Recognition of a UPF0175 family protein by an antibody Fv

The target, a bacterial UPF0175 family protein: MKTEKITFNVPEDVLASLKVGVKGLELDMRRFLALQYFKKKRLSMGKAAKLAGMNRFDFMDFLVSEGVVLFDYDESAVGEELEGVKRLGELIS

The starting antibody Fv: VH: QVQLVQSGAEVKKPGSSVKVSCKASGYEFEAYSISWVRQAPGQGLEYLGIILPNNGYTNYNEKFKGRVTITADKSTSTAYMELSSLRSEDTAVYYCARSPTYFGKINFNFNVWGQGTMVTVSS VL: DVVMTQSPLSLPVTLGQPASISCRSSQSLVRSNGITELYWFQQRPGQSPRRLIYKGSTLTSGVPDRFSGSGSGTDFTLKISRVEAEDVGVYYCMQGIQSPPTFGQGTKLEIK

This is the structural model for those sequences.
């Protein structure tokens, strides 16, 4: 798989204040961005999980932990009920 | 494919120490915490402590502070729990369990567990 | 520490019948952001605990939908709509709102 590298500098005093180290900051940035792109429907769950460095099941756990509703049942669309979606966490593709 | 595989059963004498390993595979080791939980025979579950492998941060249940040491080796994706000054009441199955680490905060999601390691302390 | 109290501690059930397990906490498990830090684990005989439900009522992927969690604040319930032979084991609730996380005493589910 082809990948691209993103590099930028972080002021030392900012990094020290966060107390997560460079690796911890990288992980936080990937998770936060993946969360936002998924919520804003810019990335599918699969692609957002990939950006976050998570498998799909762990990404679903992350979404729930962040208060994202994985299943939204609309009573006006009763005839189009989506069985099983709640368990798979697949809300948007 | 996510797995936590623990070291084998141990028989120990009172006053000695035990070190249990927990080898992780199938995920980004530094993105998840490892916690240790024990279960005495016929009894419930009891939390010992946690480690964040990315920076080595640990937090221990005050009940075990001073006797428990939790470490991690990033190069082998393995966490360790060492319990010292063993007593007969430390006889239990010891489990490792992982939780994701987000934004510098720990949580106790425990979404994957190791198979457990029986530690028997007897005279 | 937050005290978690389960009832009943022993639950004999006839196959195919519903089962219900209560869990109460000594303080609210709801964070300021509305997330509930209550978990349910199942431990089958001779096995490790397995997470069934997290964040109050969300089923872990792969758990049958005959399991459900409900409740709010300090009062929570795990329900099994139709008990099957494979459901035998001990069920634990746990709070994750503060360290140390603490577990209920366990409820042993048995087939009559």
């Amino acid at each position: 798989m082809k990948t691209e590298k993103i590099t930028f500098n972080v002021p030392e005093d900012v990094l020290a204040s966060l107390k997560v180290g460079v690796k911890g900051l990288e992980l936080d940035m990937r998770r936060f961005l993946a969360l936002q792109y998924f919520k804003k429907k810019r990335l599918s769950m699969g692609k957002a999980a990939k950006l976050a460095g998570m498998n799909r099941f762990d990404f679903m756990d992350f979404l729930v932990s962040e208060g994202v509703v994985l299943f939204d049942y609309d009573e006006s669309a009763v005839g189009e009920e989506l069985e099983g979606v709640k368990r798979l966490g697949e809300l948007i593709s | 494919q996510v797995q936590l595989v623990q070291s084998g059963a141990e028989v120990k004498k009172p006053g000695s120490s035990v070190k249990v390993s927990c080898k992780a595979s199938g995920y980004e080791f530094e993105a998840y915490s490892i916690s240790w939980v024990r279960q005495a025979p016929g009894q419930g579950l009891e939390y010992l402590g946690i480690i964040l492998p990315n920076n080595g941060y640990t937090n221990y249940n005050e009940k075990f502070k001073g006797r428990v040491t939790i470490t991690a080796d990033k190069s082998t994706s393995t966490a360790y729990m060492e319990l010292s000054s063993l007593r007969s009441e430390d006889t239990a199955v010891y489990y490792c369990a992982r939780s994701p680490t987000y934004f510098g905060k720990i949580n106790f999601n425990f979404n994957v567990w190791g198979q457990g390691t029986m530690v028997t302390v007897s005279s | 520490d937050v005290v978690m109290t389960q009832s009943p501690l022993s639950l004999p059930v006839t196959l195919g019948q519903p089962a219900s397990i209560s869990c109460r906490s000594s303080q609210s498990l709801v964070r300021s952001n509305g997330i509930t830090e209550l978990y349910w684990f199942q431990q089958r005989p001779g096995q490790s605990p397995r997470r069934l439900i997290y964040k109050g009522s969300t089923l872990t992927s792969g758990v049958p939908d005959r399991f459900s969690g409900s409740g709010s604040g300090t009062d929570f319930t795990l329900k099994i709509s139709r008990v099957e032979a494979e459901d035998v084991g001990v069920y634990y609730c746990m709070q994750g709102i503060q360290s140390p996380p603490t577990f209920g005493q366990g409820t042993k589910l048995e087939i009559k």

The site is largely helical. One stretch of the target presents Lys23, Leu27, Asp28, Arg31 and Phe32. Another, from Phe57 to Glu66, mixes the acids Asp58 and Asp61 with nonpolar Phe62 and Val64. The heavy chain reaches both stretches and the light chain lies along the second. Residues are numbered sequentially along each chain, without an antibody numbering scheme.

Nothing here has been assayed; all structures and effects on binding are a model's predictions. Each round mutates the template, the best design so far, and is judged against it.

Round 1. Heavy Glu28Asp/Phe103Tyr is expected to weaken binding greatly. In the template, heavy Glu28 forms salt bridges with target Lys23 and Arg30, while heavy Phe103 rests against target Asp28, Phe32 and Phe62. The variant cannot be placed reliably, and the two mutations' effects cannot be separated.

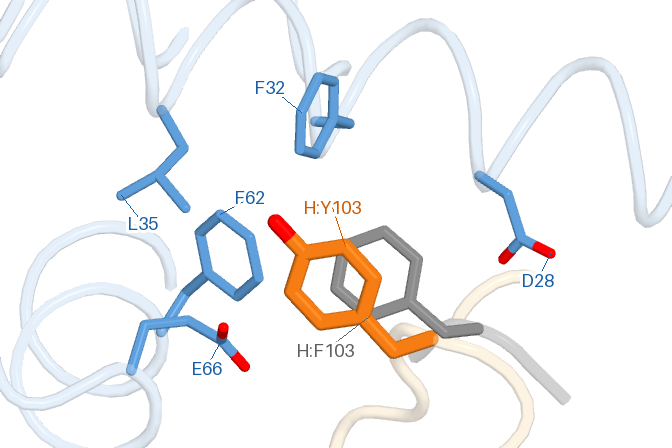
Heavy Phe103Tyr is overlaid on the template's pose near target Asp28, Phe32 and Phe62, with the old side chain gray, the new one orange and the target's residues blue. Throughout, dashed lines are the polar contacts of just the one model drawn; some don't hold up in repeat predictions, and the text doesn't count them.

Round 2. If heavy Phe103His is introduced, the predicted verdict for binding is severe impairment. Again no dependable pose emerges. Histidine is smaller and more polar than phenylalanine, and is probably a poorer partner for the rings of target Phe32 and Phe62.

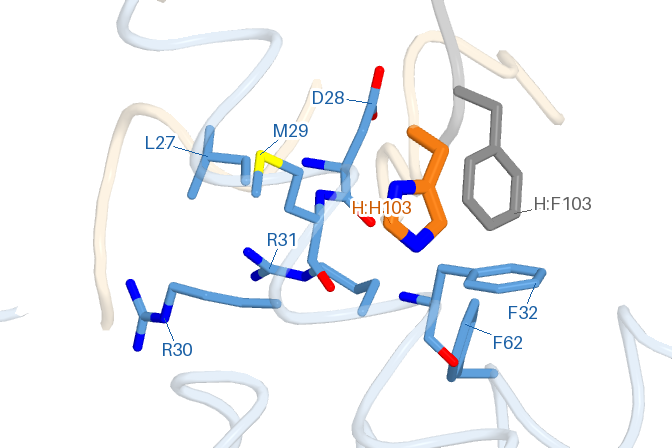
Heavy Phe103His is overlaid on the template's pose near target Asp28, Arg31, Phe32 and Phe62.

Round 3. With heavy Pro100Asn/light Leu59Arg, predicted binding comes out stronger than for the template. Neither old residue holds a steady contact. Heavy Asn100 now grazes target Phe62 and Ser65, and light Arg59 forms a salt bridge with target Asp72. Heavy Tyr102 gains packing with target Phe32 and a hydrogen bond to Glu66, and heavy Asn54 bonds to the backbone of target Val20. Some contacts lapse, including that of heavy Phe103 with target Phe62. The new charge pair may help, as may freeing CDR-H3 from a rigid proline, but neither is isolated. Both mutations enter the template.

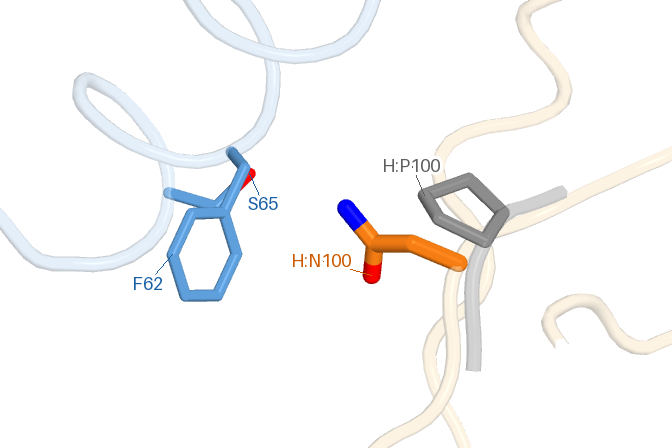
Heavy Pro100Asn is shown with target Phe62 and Ser65.

Round 4. Heavy Phe103Trp/light Tyr54His is expected to weaken binding. Light His54, in the framework, preserves the tyrosine's contacts with target Asp61 and Val64. Heavy Trp103 keeps the backbone hydrogen bond to target Asp28 but parts from target Phe32. This suggests that the larger ring fits poorly, although the light mutation may share the cost.

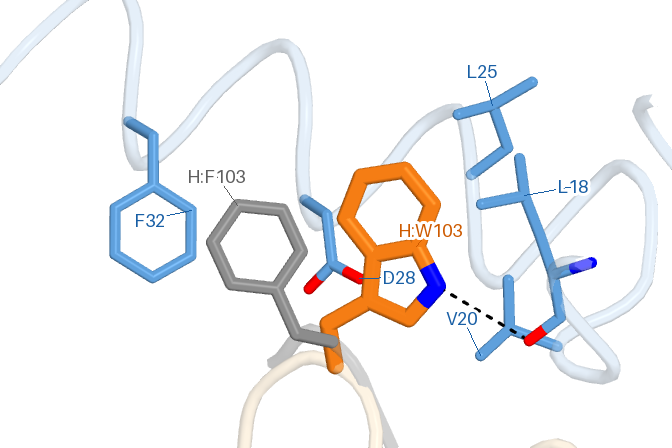
Heavy Phe103Trp is shown with target Leu25, Asp28 and Phe32.

Round 5. If heavy Ala31Gly/Phe103Gly is introduced, the computed verdict is a large loss of binding. The mutations remove a CDR-H1 methyl group that touches target Leu27 and the ring that covers target Asp28 and Phe32. The resulting pose is too uncertain to show which removal matters.

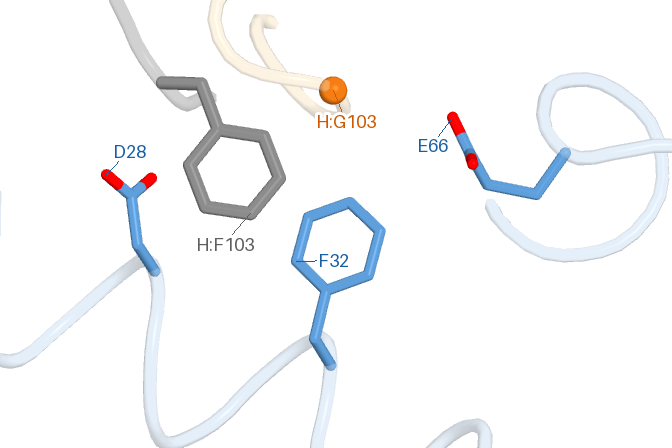
Heavy Phe103Gly is overlaid on the template's pose near target Asp28, Phe32 and Glu66.

Round 6. With heavy Phe103Tyr alone, modelled binding comes out weaker than for the template. The ring still meets target Phe32 and the backbone hydrogen bond survives, but packing against target Asp28 is lost. The added hydroxyl, which needs room and a polar partner, may shift the ring.

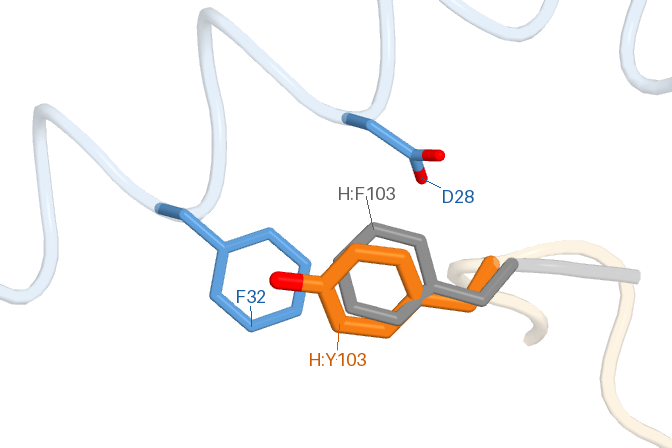
Heavy Phe103Tyr is shown with target Asp28 and Phe32, the template overlaid on the variant's pose.

Round 7. Heavy Ala31Gly/Asn100Thr is expected to leave binding about as it is. Heavy Gly31 gives up target Leu27 but retains a backbone hydrogen bond to target Arg31. Heavy Thr100 remains marginal, brushing target Arg31 and Met54. Elsewhere, heavy Tyr32 regains packing with target Asp58 and light Tyr54 bonds to target Asp61, while heavy Tyr102 leaves target Phe32. The mutations may each be neutral or may cancel, and the template stands.

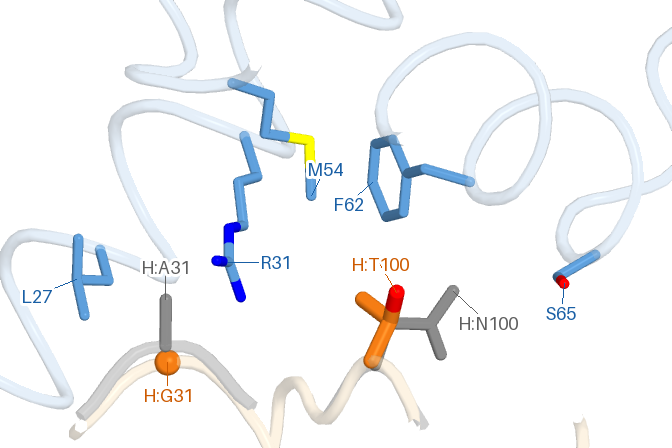
Heavy Ala31Gly/Asn100Thr is shown with target Leu27, Arg31, Met54, Phe62 and Ser65.

Round 8. If heavy Asn55Asp is introduced, the predicted verdict is essentially no change in binding. This CDR-H2 position only skims target Lys19, whether as amide or acid. No salt bridge appears, perhaps because water screens charges at the rim of the site. The mutation is not kept.

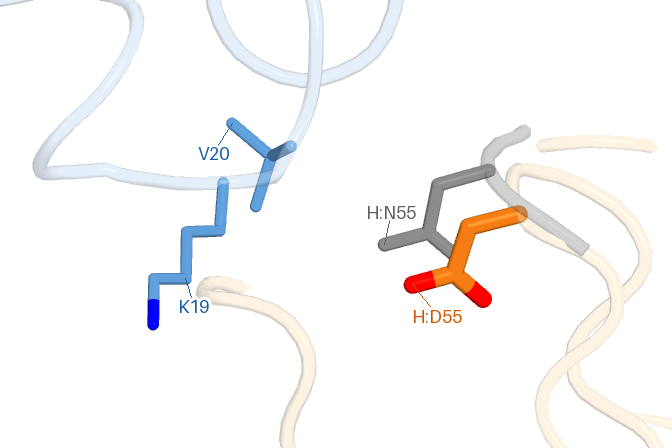
Heavy Asn55Asp is shown with target Lys19 and Val20.

Round 9. With heavy Ala31Gly alone, computed binding comes out stronger than for the template. The backbone hydrogen bond to target Arg31 persists, and heavy Glu28 takes over the contact with target Leu27. Removing the methyl group plausibly lets CDR-H1 settle better against the helix. The result also suggests that heavy Asn100Thr offsets this benefit in round 7. Heavy Gly31 joins the template.

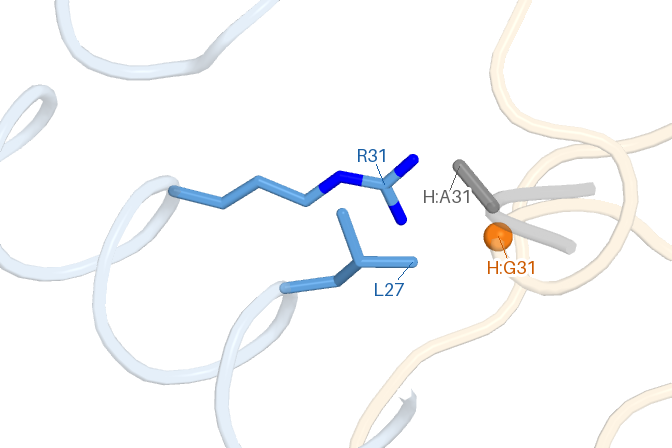
Heavy Ala31Gly is shown with target Leu27 and Arg31.

Round 10. Heavy Gly31Glu/Arg98Lys is expected to weaken binding greatly. Heavy Lys98 maintains the arginine's salt bridge with target Asp58, and heavy Glu31 touches target Leu27 and pairs with Arg31 in place of the backbone bond. Heavy Glu28, however, loses target Leu27 and cedes target Lys23 to heavy Glu30, while heavy Asn55 loses a hydrogen bond to the backbone of target Lys19. A displaced CDR-H1 is a plausible cause, though the lysine may contribute.

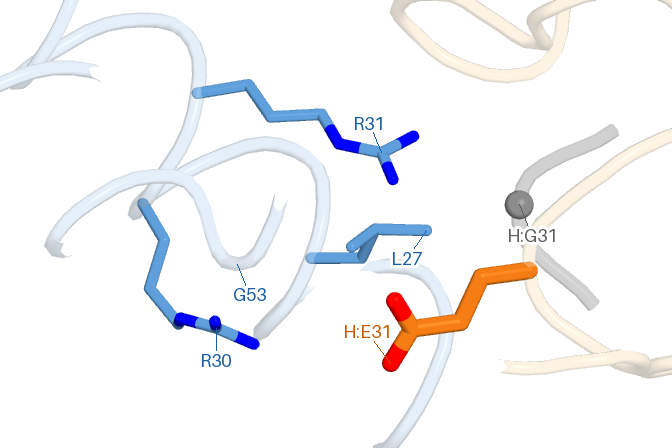
Heavy Gly31Glu is shown with target Leu27, Arg30 and Arg31.

Round 11. If light Lys55Glu is introduced, the modelled verdict for binding is impairment. The CDR-L2 lysine lies across target Val64 and Ser65, whereas glutamate reaches only Val64. A hydrogen bond gained between light Tyr54 and target Asp61 does not compensate. An added negative charge probably suits this acidic helix poorly.

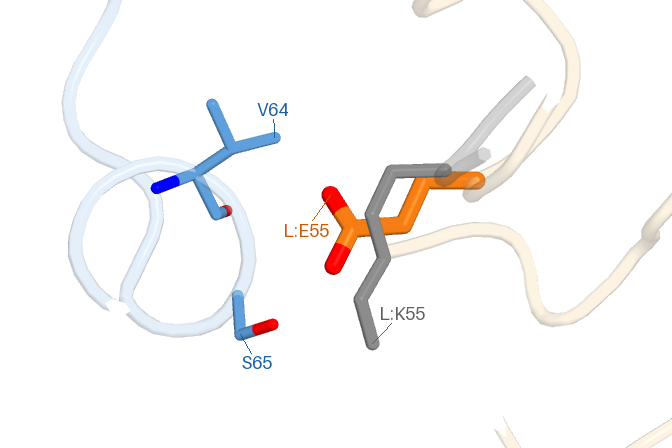
Light Lys55Glu is shown with target Val64 and Ser65.

Round 12. With heavy Gly31Leu/Tyr32Phe, predicted binding comes out far weaker than for the template. Local contact actually grows: heavy Leu31 meets target Leu27, Arg31 and Met54, and heavy Phe32 leans on target Asp58. Heavy Asn55 again loses its bond to target Lys19. The contacts hardly explain so large a decline, which could reflect the leucine's bulk, the missing tyrosine hydroxyl or both.

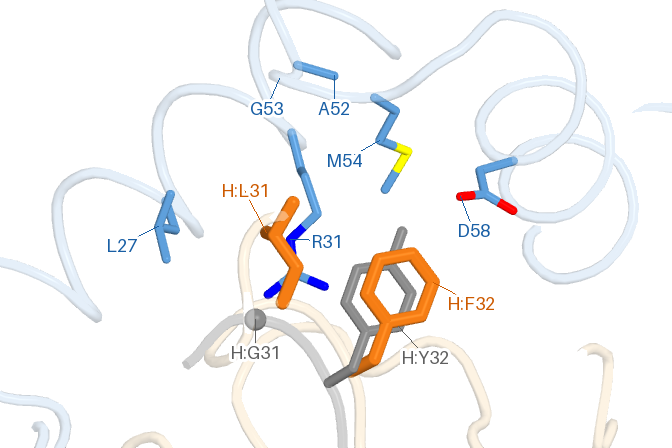
Heavy Gly31Leu/Tyr32Phe is shown with target Leu27, Arg31, Met54 and Asp58.

Round 13. Heavy Asn111Lys is expected to weaken binding. This CDR-H3 position trades a hydrogen bond to target Asp61 for a salt bridge with target Asp58 and a bond to the backbone of Phe57. Since heavy Arg98 already pairs with target Asp58, another cation may not repay the cost of shedding its water.

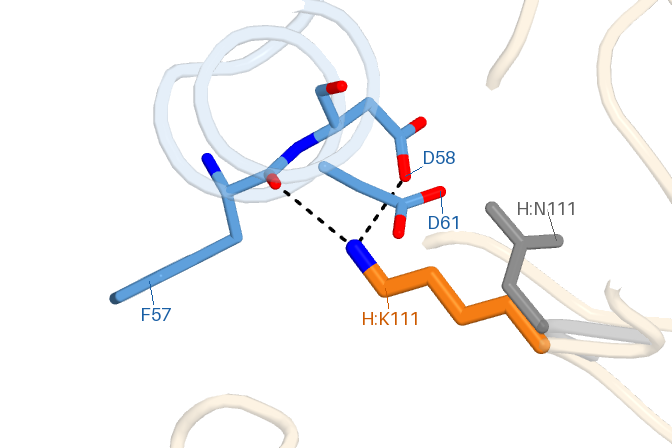
Heavy Asn111Lys is shown with target Phe57, Asp58 and Asp61.

Round 14. If heavy Tyr102Phe is introduced, the predicted verdict for binding is a large improvement. The CDR-H3 ring loses its hydrogen bond to target Glu66, yet stays against target Phe32, Phe62 and Glu66 and extends its contact to Asp28 and Arg31. Heavy Lys105 now forms a salt bridge with target Glu66, heavy Asn111 bonds to target Asp58, and light Tyr54 to target Asp61. Without its hydroxyl, the ring apparently seats more snugly and leaves the acid to a charged partner. Heavy Phe102 joins the template.

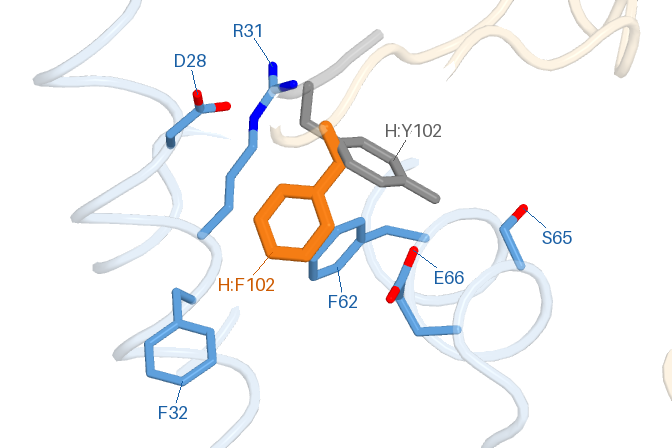
Heavy Tyr102Phe is shown with target Asp28, Arg31, Phe32, Phe62 and Glu66.

Round 15. With heavy Phe103Gly, computed binding comes out weaker than for the template. The backbone hydrogen bond to target Asp28 remains, but packing with target Asp28 and Phe32 disappears, as does the bond from light Tyr54 to target Asp61. The ring thus seems to matter even with heavy Phe102 beside it.

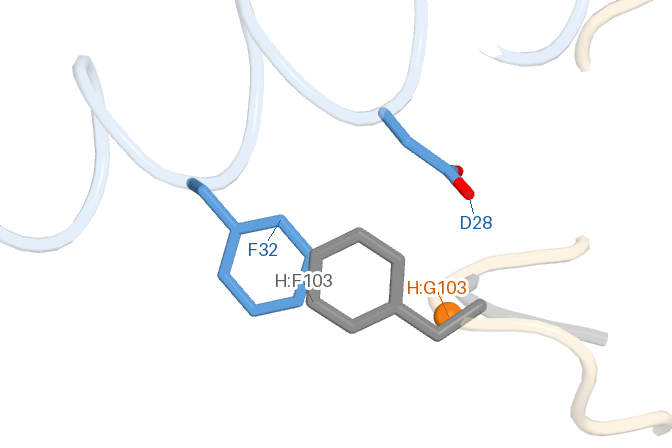
Heavy Phe103Gly is shown with target Asp28 and Phe32.

Round 16. Heavy Gly31Glu alone is expected to weaken binding greatly. As in round 10, the glutamate reaches target Leu27 and Arg31, while heavy Glu28 loses target Lys23 and Leu27, and heavy Asn55 its bond to target Lys19. The penalty therefore arises without heavy Arg98Lys. The new salt bridge appears to be worth less than the arrangement it disturbs.

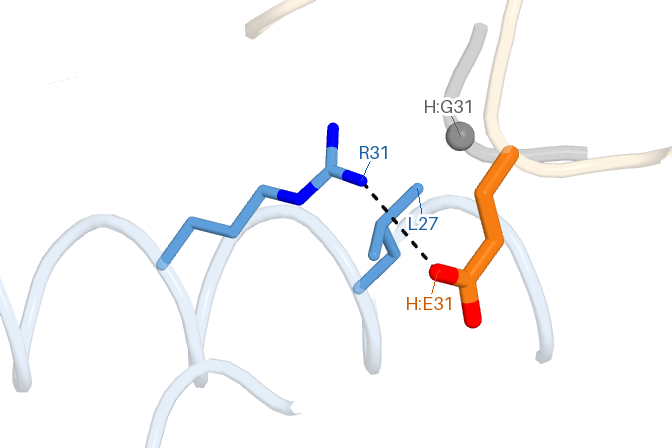
Heavy Gly31Glu is shown with target Leu27 and Arg31.

The best of the series is the round 14 design, carrying heavy Ala31Gly/Pro100Asn/Tyr102Phe and light Leu59Arg. Its interface is modelled with confidence, and it is predicted to bind far better than the start.

Its sequence: VH: QVQLVQSGAEVKKPGSSVKVSCKASGYEFEGYSISWVRQAPGQGLEYLGIILPNNGYTNYNEKFKGRVTITADKSTSTAYMELSSLRSEDTAVYYCARSNTFFGKINFNFNVWGQGTMVTVSS VL: DVVMTQSPLSLPVTLGQPASISCRSSQSLVRSNGITELYWFQQRPGQSPRRLIYKGSTRTSGVPDRFSGSGSGTDFTLKISRVEAEDVGVYYCMQGIQSPPTFGQGTKLEIK

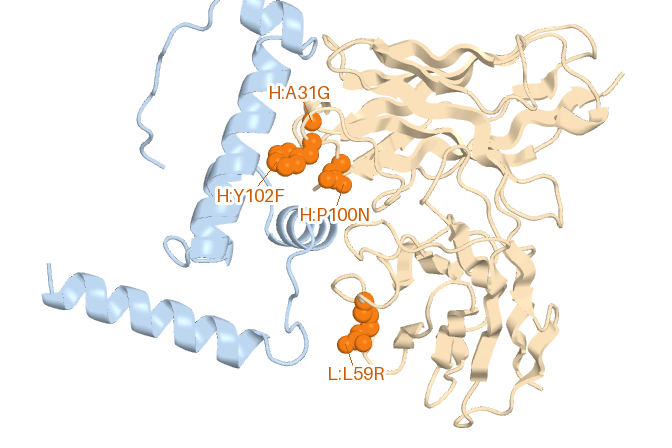
The whole final complex shows the target in pale blue and the antibody in pale orange, with side chains that differ from the start as orange spheres.

Against this target, the predictions favor phenylalanines at heavy 102 and 103, covering the surface around target Asp28, Phe32 and Phe62. They favor glycine at heavy 31, whose backbone bonds to target Arg31 while heavy Glu28 engages target Lys23 and Leu27. Along the acidic helix, the preferred design offers cations and hydrogen bond donors: heavy Arg98 and Asn111 for target Asp58, light Arg51 and Tyr54 for target Asp61, and heavy Lys105 for target Glu66. Heavy Asn100 and light Arg59 are supported as a pair, although the arginine's salt bridge is absent from the final interface.

The predictions disfavor tyrosine at heavy 102, smaller or more polar replacements at heavy 103, long side chains at heavy 31, lysine at heavy 111 and glutamate at light 55. In these models, an added salt bridge or extra packing is a poor bargain when it costs contacts already in place.